# A nanobody against a bacterial PepSY domain

One leucine stands out at this site on a bacterial PepSY domain-containing protein: it sits in a helix, where the starting nanobody meets it with both framework and CDR residues. Every structure and outcome here reflects how a computer model sees the interface, and none was measured in a lab.

Target sequence: MRTALLSLLCFAATLHADVFTFRRVISDTIGKTFYFGVTGEGLLKTPIWKADADSPPLAPRKADQLATEKFRQLISDAAEWKRERITLEDADDGLHWIYIVRFTYAGISAGLPPFLDVVVLMDGTVVEPKVRENK

Starting nanobody: QVQLQESGGGLVQAGGSLRLSCAASGNTSSIAIMGWYRQAPGKEREFVAGIFRTNTFYADSVKGRFTISRDNAKNTVYLQMNSLKPEDTAVYYCAAFDREDREAYWGQGTQVTVSS

Predicted starting complex, target first:
């Protein structure tokens, strides 16, 4: 498995100064590597989570639904997986927040089960991953 | 509280240039992000450009034509708009995002009209 630093270097080699990425989410699973890059443009289109709002702009149930729809597009045996958790994280600016929805293989595995994280933004946008086949 | 004052809008012919300014005043010590948004008649407000620390961000429709910059000492952000097109016609709003109170502050907007 590549380190987060090495993965950042791979993405940085393809990015220009006007395509700054606030957060990268990387899943290395099932012979594939998924790279979810949260770009400045994509993030700054979305609402902030204001101090006087008890709930984030997008409900966690909705984030789960959107992520699940995307997950089923990415994984052919999706029925053998389950949502393990929904994580709410700030995007390194203390203002914009994102959902990271983790799906974990629920079948028999020799070690730690594979997982895939899907990123959902506060406007309901599901980040489109770049996918690479592992060798 | 943060107050924003925009300036520099107006009428310009297609292909021309304008420079917008936005000065932030009040309690500005926690402003993390400043940017420009625009709203054309009958449309929702859309992101144009933003600056966070030293990083700049642009909507695809303005990349290569617009440049955002910031004077941190004055808490002022600028939008240099070149090669203007009629579709750039909108009210342009300055925004400032404060980390401590987690609020978005908006100016009253400045009209930019690009005639063919």
């Amino acid at each position: 498995m590549r380190t987060a630093l090495l993965s950042l270097l791979c993405f940085a080699a393809t990015l220009h100064a006007d395509v700054f990425t606030f957060r990268r989410v990387i899943s290395d699973t099932i012979g594939k590597t998924f790279y979810f890059g949260v770009t400045g443009e994509g993030l700054l289109k979305t609402p902030i989570w204001k101090a006087d709002a008890d709930s984030p702009p997008l409900a966690p149930r909705k984030a789960d639904q959107l992520a699940t729809e995307k997950f089923r597009q990415l994984i052919s045996d999706a029925a053998e997986w389950k949502r393990e958790r929904i994580t709410l994280e700030d995007a390194d600016d203390g203002l914009h927040w994102i959902y990271i929805v983790r799906f974990t293989y629920a079948g028999i595995s020799a070690g730690l089960p594979p997982f895939l994280d899907v990123v959902v933004l506060m406007d309901g946008t599901v980040v489109e991953p770049k996918v690479r086949e592992n060798k | 509280q943060v107050q924003l004052q925009e300036s520099g809008g107006g009428l310009v012919q297609a292909g021309g240039s304008l420079r917008l300014s936005c000065a932030a005043s009040g309690n500005t010590s926690s402003i993390a992000i400043m940017g420009w948004y625009r709203q054309a008649p009958g449309k929702e407000r859309e992101f144009v450009a933003g600056i966070f620390r030293t990083n700049t961000f642009y909507a695809d429709s303005v990349k290569g034509r617009f440049t955002i910059s910031r004077d941190n000492a004055k808490n002022t952000v600028y939008l240099q708009m070149n090669s203007l097109k009629p579709e750039d016609t909108a009210v342009y709003y300055c925004a400032a995002f404060d980390r401590e109170d987690r609020e978005a502050y908006w100016g009253q907007g400045t009209q930019v009209t690009v005639s063919s």

Residues are numbered sequentially along each chain, not by an antibody scheme. The leucine is the target's Leu44. Each round changes the binder and is compared with the template, the best design so far.

## The CDRs around Ile48 and Asp93

Round 1. Binder Phe97, in CDR3, rests against target Ile48. Is the effect of F97S on predicted affinity positive, negative, or null?

Prediction: Negative, and strongly so. The model finds no reliable binding pose. Serine is small and polar, and probably cannot replace the ring's hydrophobic contact with Ile48.

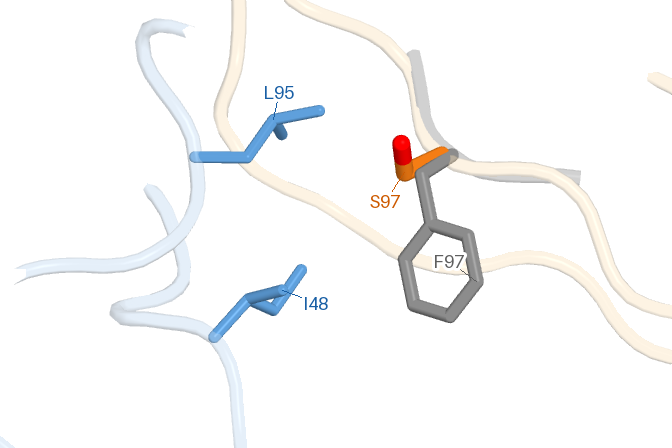
F97S overlaid on the template's pose near Ile48 and Leu95, with the old side chain gray, the new one orange and target residues blue. Throughout, dashed lines are the polar contacts of just the one model drawn; the text counts only contacts that most of the models share.

Round 2. Binder Ile33, in CDR1, lies against target Leu44 and Asp93, while Arg53, in CDR2, grazes Asp92. If I introduce I33Y+R53H, does predicted binding go down?

Prediction: Yes, it drops sharply, and the pose becomes uncertain. Tyrosine may crowd Leu44, or histidine may give up attraction to Asp92; either change could be responsible.

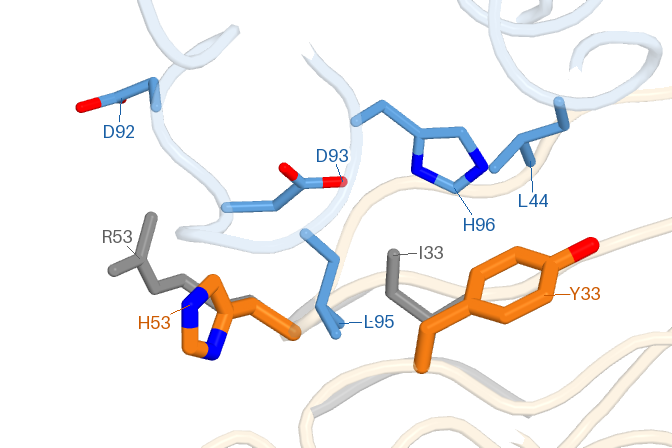
I33Y+R53H overlaid on the template's pose near Leu44, Asp92 and Asp93.

Round 3. Binder Phe52, in CDR2, contacts target Phe22 and Asp93, and Phe97 contacts Ile48. Is modelled binding diminished in the F52L+F97H variant?

Prediction: Yes, greatly diminished, with no dependable pose. Leucine removes one aromatic ring and histidine makes the other smaller and more polar, so both contacts may suffer.

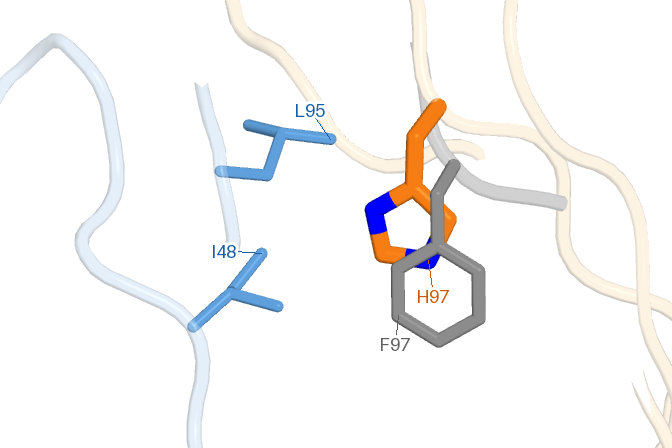
F97H beside target Ile48 and Leu95.

Round 4. Binder Phe52 sits between target Phe22 and Asp93. Does F52Y raise, lower or preserve predicted affinity?

Prediction: It raises it. Tyr52 keeps both contacts and adds a hydrogen bond to the backbone of target Asp92. A ring with a polar tip seems to suit this boundary between an aromatic residue and an acidic loop. F52Y joins the template.

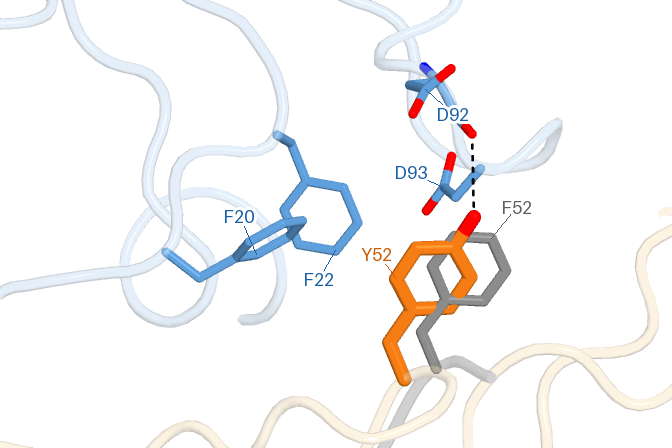
F52Y among target Phe20, Phe22, Asp92 and Asp93.

## CDR3 and the surface around Leu95

Round 5. In this template, binder Phe97 touches target Leu95 as well as Ile48. If I introduce F97Y, does predicted binding go down?

Prediction: Yes, steeply, and the model cannot place the binder with confidence. The hydroxyl that helped at position 52 may find neither room nor a partner by these hydrophobic side chains.

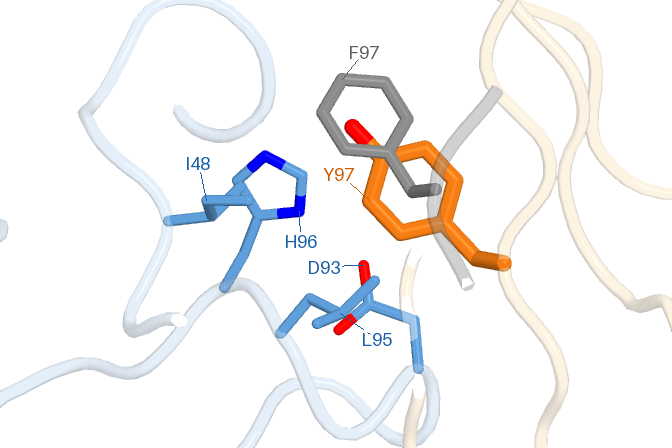
F97Y beside target Ile48, Asp93, Leu95 and His96.

Round 6. In CDR3, binder Asp98 brushes target Leu95, and Arg102 lies against Ala51, their backbones joined by a hydrogen bond. Is modelled binding diminished in the D98T+R102I variant?

Prediction: Yes, severely, and no reliable pose emerges. Both new residues branch close to the backbone, which might reshape CDR3, but their effects cannot be separated.

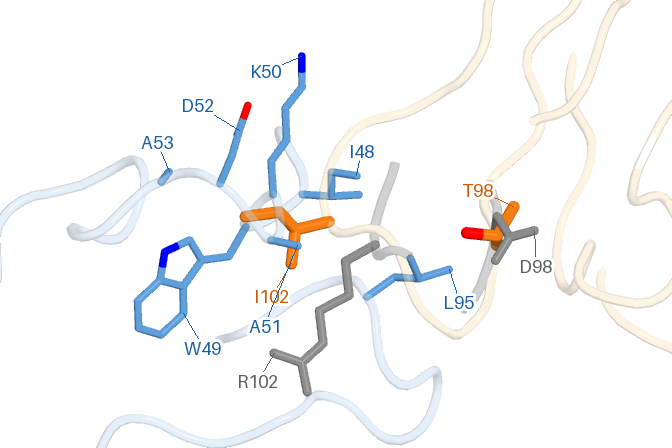
D98T+R102I overlaid on the template's pose near Ala51 and Leu95.

Round 7. Binder Arg99 touches target Gly94, while Glu103, also in CDR3, skims Ile48, Lys50 and Leu95. Is the effect of R99Y+E103Q on predicted affinity positive, negative, or null?

Prediction: Negative, by a wide margin. Tyr99 contacts Leu95 instead, and Gln103 stays peripheral, now also grazing Asp52. These contacts do little to explain the loss, though removing a positive charge near the target's acidic loop may contribute.

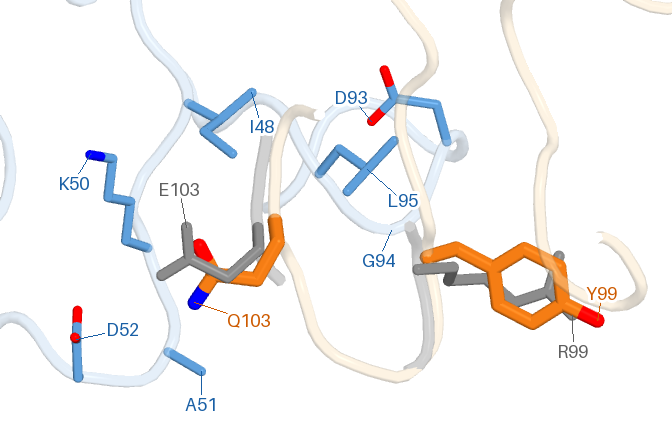
R99Y+E103Q near target Ile48, Lys50, Gly94 and Leu95.

Round 8. Binder Phe97 covers target Ile48 and Leu95, and Arg99 meets Gly94. If I introduce F97I+R99G, does predicted binding go down?

Prediction: Yes, it falls a long way, leaving the pose unresolved. Isoleucine is hydrophobic but lacks the flat ring, while glycine removes a charge and may loosen the loop. Either could matter.

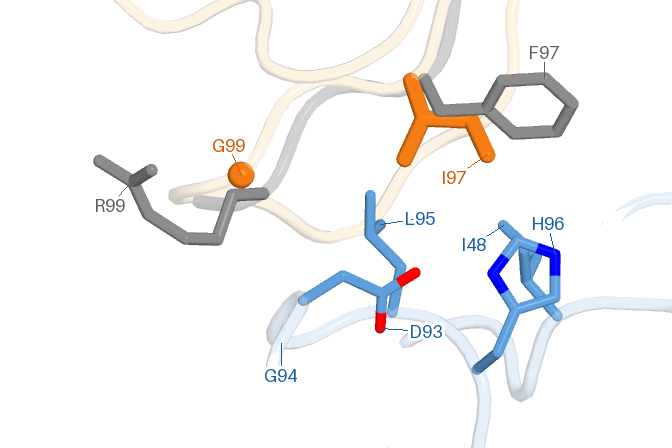
F97I+R99G overlaid on the template's pose near Ile48, Gly94 and Leu95.

## The aromatic patch and the neighboring loops

Round 9. Binder Tyr52 contacts target Phe22 and Asp93 and hydrogen-bonds to Asp92; Asn55, also in CDR2, touches Phe20. Is modelled binding diminished in the Y52V+N55Y variant?

Prediction: Yes, heavily diminished. Both new residues lie against Phe20, and position 52 loses its former partners. Contact with target Glu41 also passes from binder Phe47 to Phe57. Valine's short reach is a plausible cause, although the bulkier Tyr55 may share the blame.

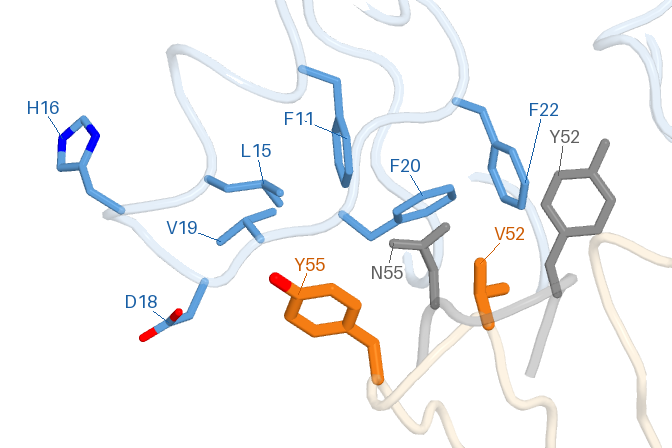
Y52V+N55Y near target Val19, Phe20 and Phe22.

Round 10. Binder Phe97 still rests on target Ile48 and Leu95. Is the effect of F97R on predicted affinity positive, negative, or null?

Prediction: Strongly negative, with no trustworthy pose. A flexible, charged side chain is probably a poor match for this hydrophobic patch. Together with the serine and tyrosine variants, this suggests a specific need for phenylalanine's shape and nonpolar surface.

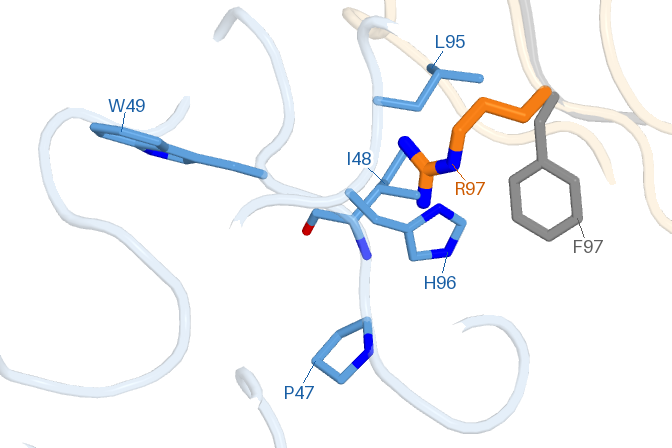
F97R overlaid on the template's pose near Ile48, Leu95 and His96.

Round 11. Binder Ala32, in CDR1, only grazes target Asp93 and Leu95, and Glu103 lightly touches Ile48, Lys50 and Leu95. If I introduce A32K+E103R, does predicted binding go down?

Prediction: No, it goes up. Lys32 lies along Asp92 and Asp93 and forms a salt bridge with Asp92, while Arg103 just brushes Leu95. Binder Ile33 also gains contact with target Phe22, and Phe97 with Asp93. Added positive charge likely complements the acidic loop, but neither change is tested alone. Both enter the template.

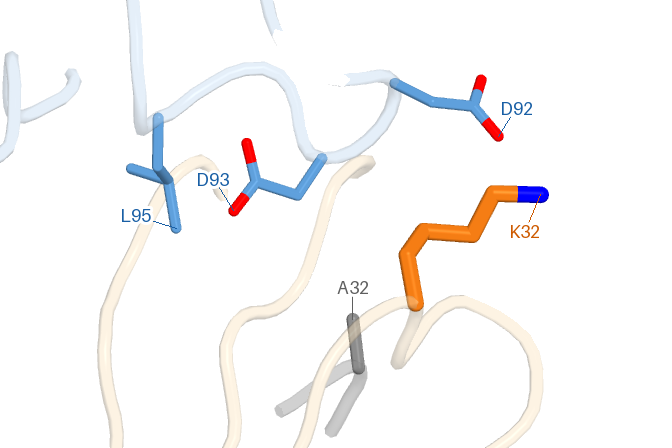
A32K beside target Asp92, Asp93 and Leu95.

Round 12. Binder Tyr52 now contacts target Phe22 and Asp92, hydrogen-bonding to the latter, and Tyr58, in CDR2, skims Glu41. Is modelled binding diminished in the Y52H+Y58I variant?

Prediction: No; it is enhanced. His52 keeps the same contacts and hydrogen bond, and Ile58 remains marginal. Binder Ala59 gains contact with Glu41, while Lys32 loses its salt bridge. The smaller residues may let CDR2 settle more comfortably, though the contacts offer no clear explanation. Both changes are carried forward.

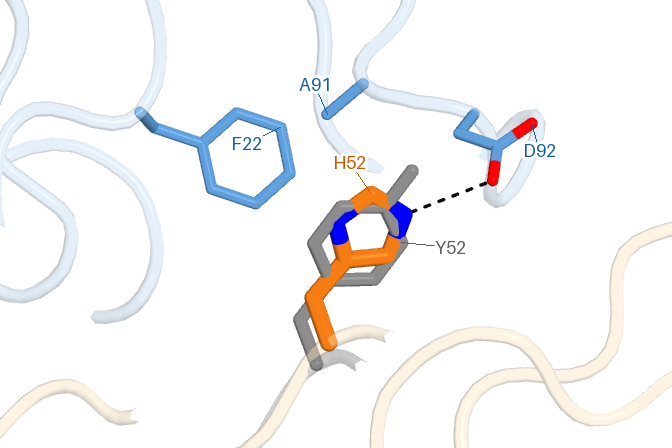
Y52H beside target Phe22, Ala91 and Asp92.

## Contacts at Phe20, Ala51 and Leu44

Round 13. Binder Phe57, in CDR2, lies over target Phe20, Phe22 and Gly40. Is the effect of F57I on predicted affinity positive, negative, or null?

Prediction: Essentially null. Ile57 keeps those partners and adds Glu41, which binder Ala59 stops touching. Hydrophobic bulk appears sufficient here, even without a ring. The template keeps Phe57.

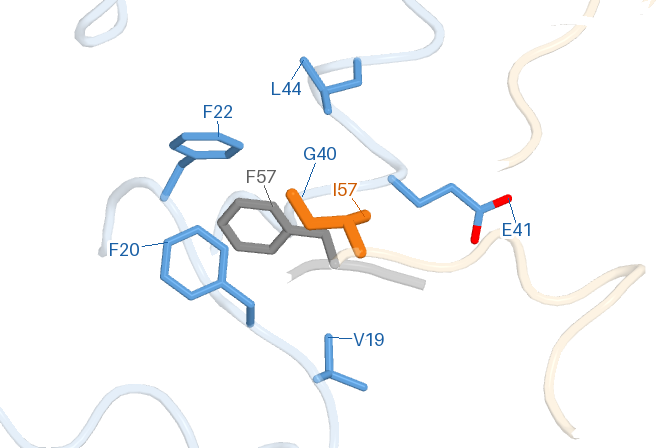
F57I against target Phe20, Phe22, Gly40 and Glu41.

Round 14. Binder Arg102 rests against target Ala51 and shares a backbone hydrogen bond with it. If I introduce R102A, does predicted binding go down?

Prediction: No, it holds about steady. Ala102 preserves both interactions, suggesting that the backbone does the work. The loss in round 6 therefore more likely reflects isoleucine's shape or D98T than the missing arginine. The template is unchanged.

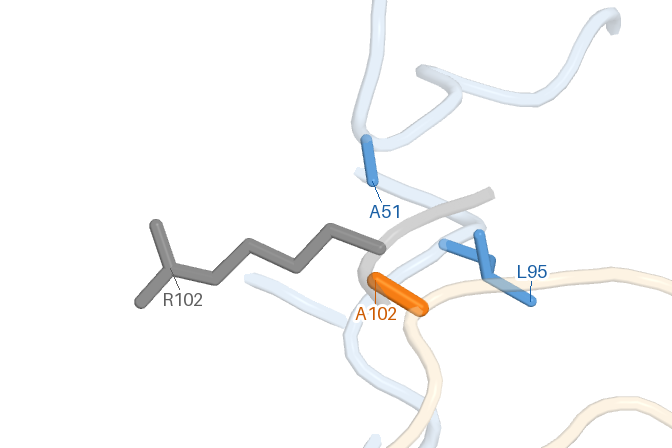
R102A near target Ala51 and Leu95.

Round 15. Binder Lys32 lies along target Asp92 and Asp93, and Ile33 touches Phe22, Leu44 and Asp93. Is modelled binding diminished in the K32G+I33V variant?

Prediction: Yes, markedly. Gly32 makes no lasting contact, and Val33 keeps Leu44 and Asp93 but no longer reaches Phe22. Binder Ala59 also loses Glu41, and Phe97 loses Asp93. Shortening both neighbors probably loosens CDR1's fit, with each one's share unknown.

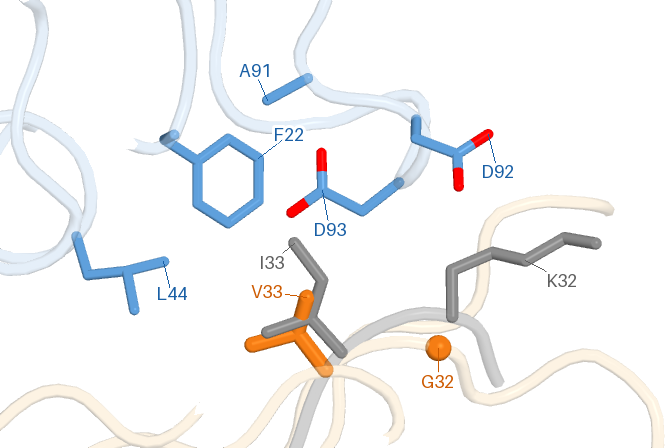
K32G+I33V near target Phe22, Leu44, Asp92 and Asp93.

## What the target wants

The best design is the template from round 12, which carries A32K+F52H+Y58I+E103R relative to the start. It is predicted to bind far better than the starting nanobody, with a confidently modelled interface.

Final nanobody: QVQLQESGGGLVQAGGSLRLSCAASGNTSSIKIMGWYRQAPGKEREFVAGIHRTNTFIADSVKGRFTISRDNAKNTVYLQMNSLKPEDTAVYYCAAFDREDRRAYWGQGTQVTVSS

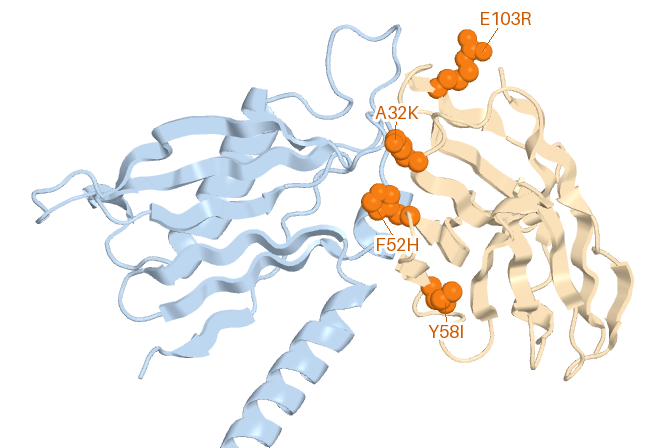
The final complex, with the target pale blue, the binder pale orange and side chains that differ from the start as orange spheres.

The predictions favor hydrophobic cover for two patches. Target Ile48 and Leu95 call for phenylalanine at binder position 97, since every variant replacing it fares far worse. The patch around target Phe20, Phe22 and Leu44 is served by Ile33 and by either phenylalanine or isoleucine at 57. Framework Tyr37 and Phe47 also engage Leu44, though neither is varied.

At the target's acidic loop, the predictions favor positive charge and hydrogen bonding. Binder position 52 does best with a polar ring, tyrosine or histidine, that reaches both Phe22 and Asp92. In the final model, binder Lys32 lies along Asp92 and Asp93, Arg53 forms a salt bridge with Asp92, and Arg99 forms one with Asp90. Position 102 seems mainly to need a backbone placed to pair with target Ala51.

The predictions argue against replacing Phe97 and, more tentatively because these changes come in pairs, against resizing Ile33, putting an aliphatic residue at 52, or removing the positive charges facing the acidic loop.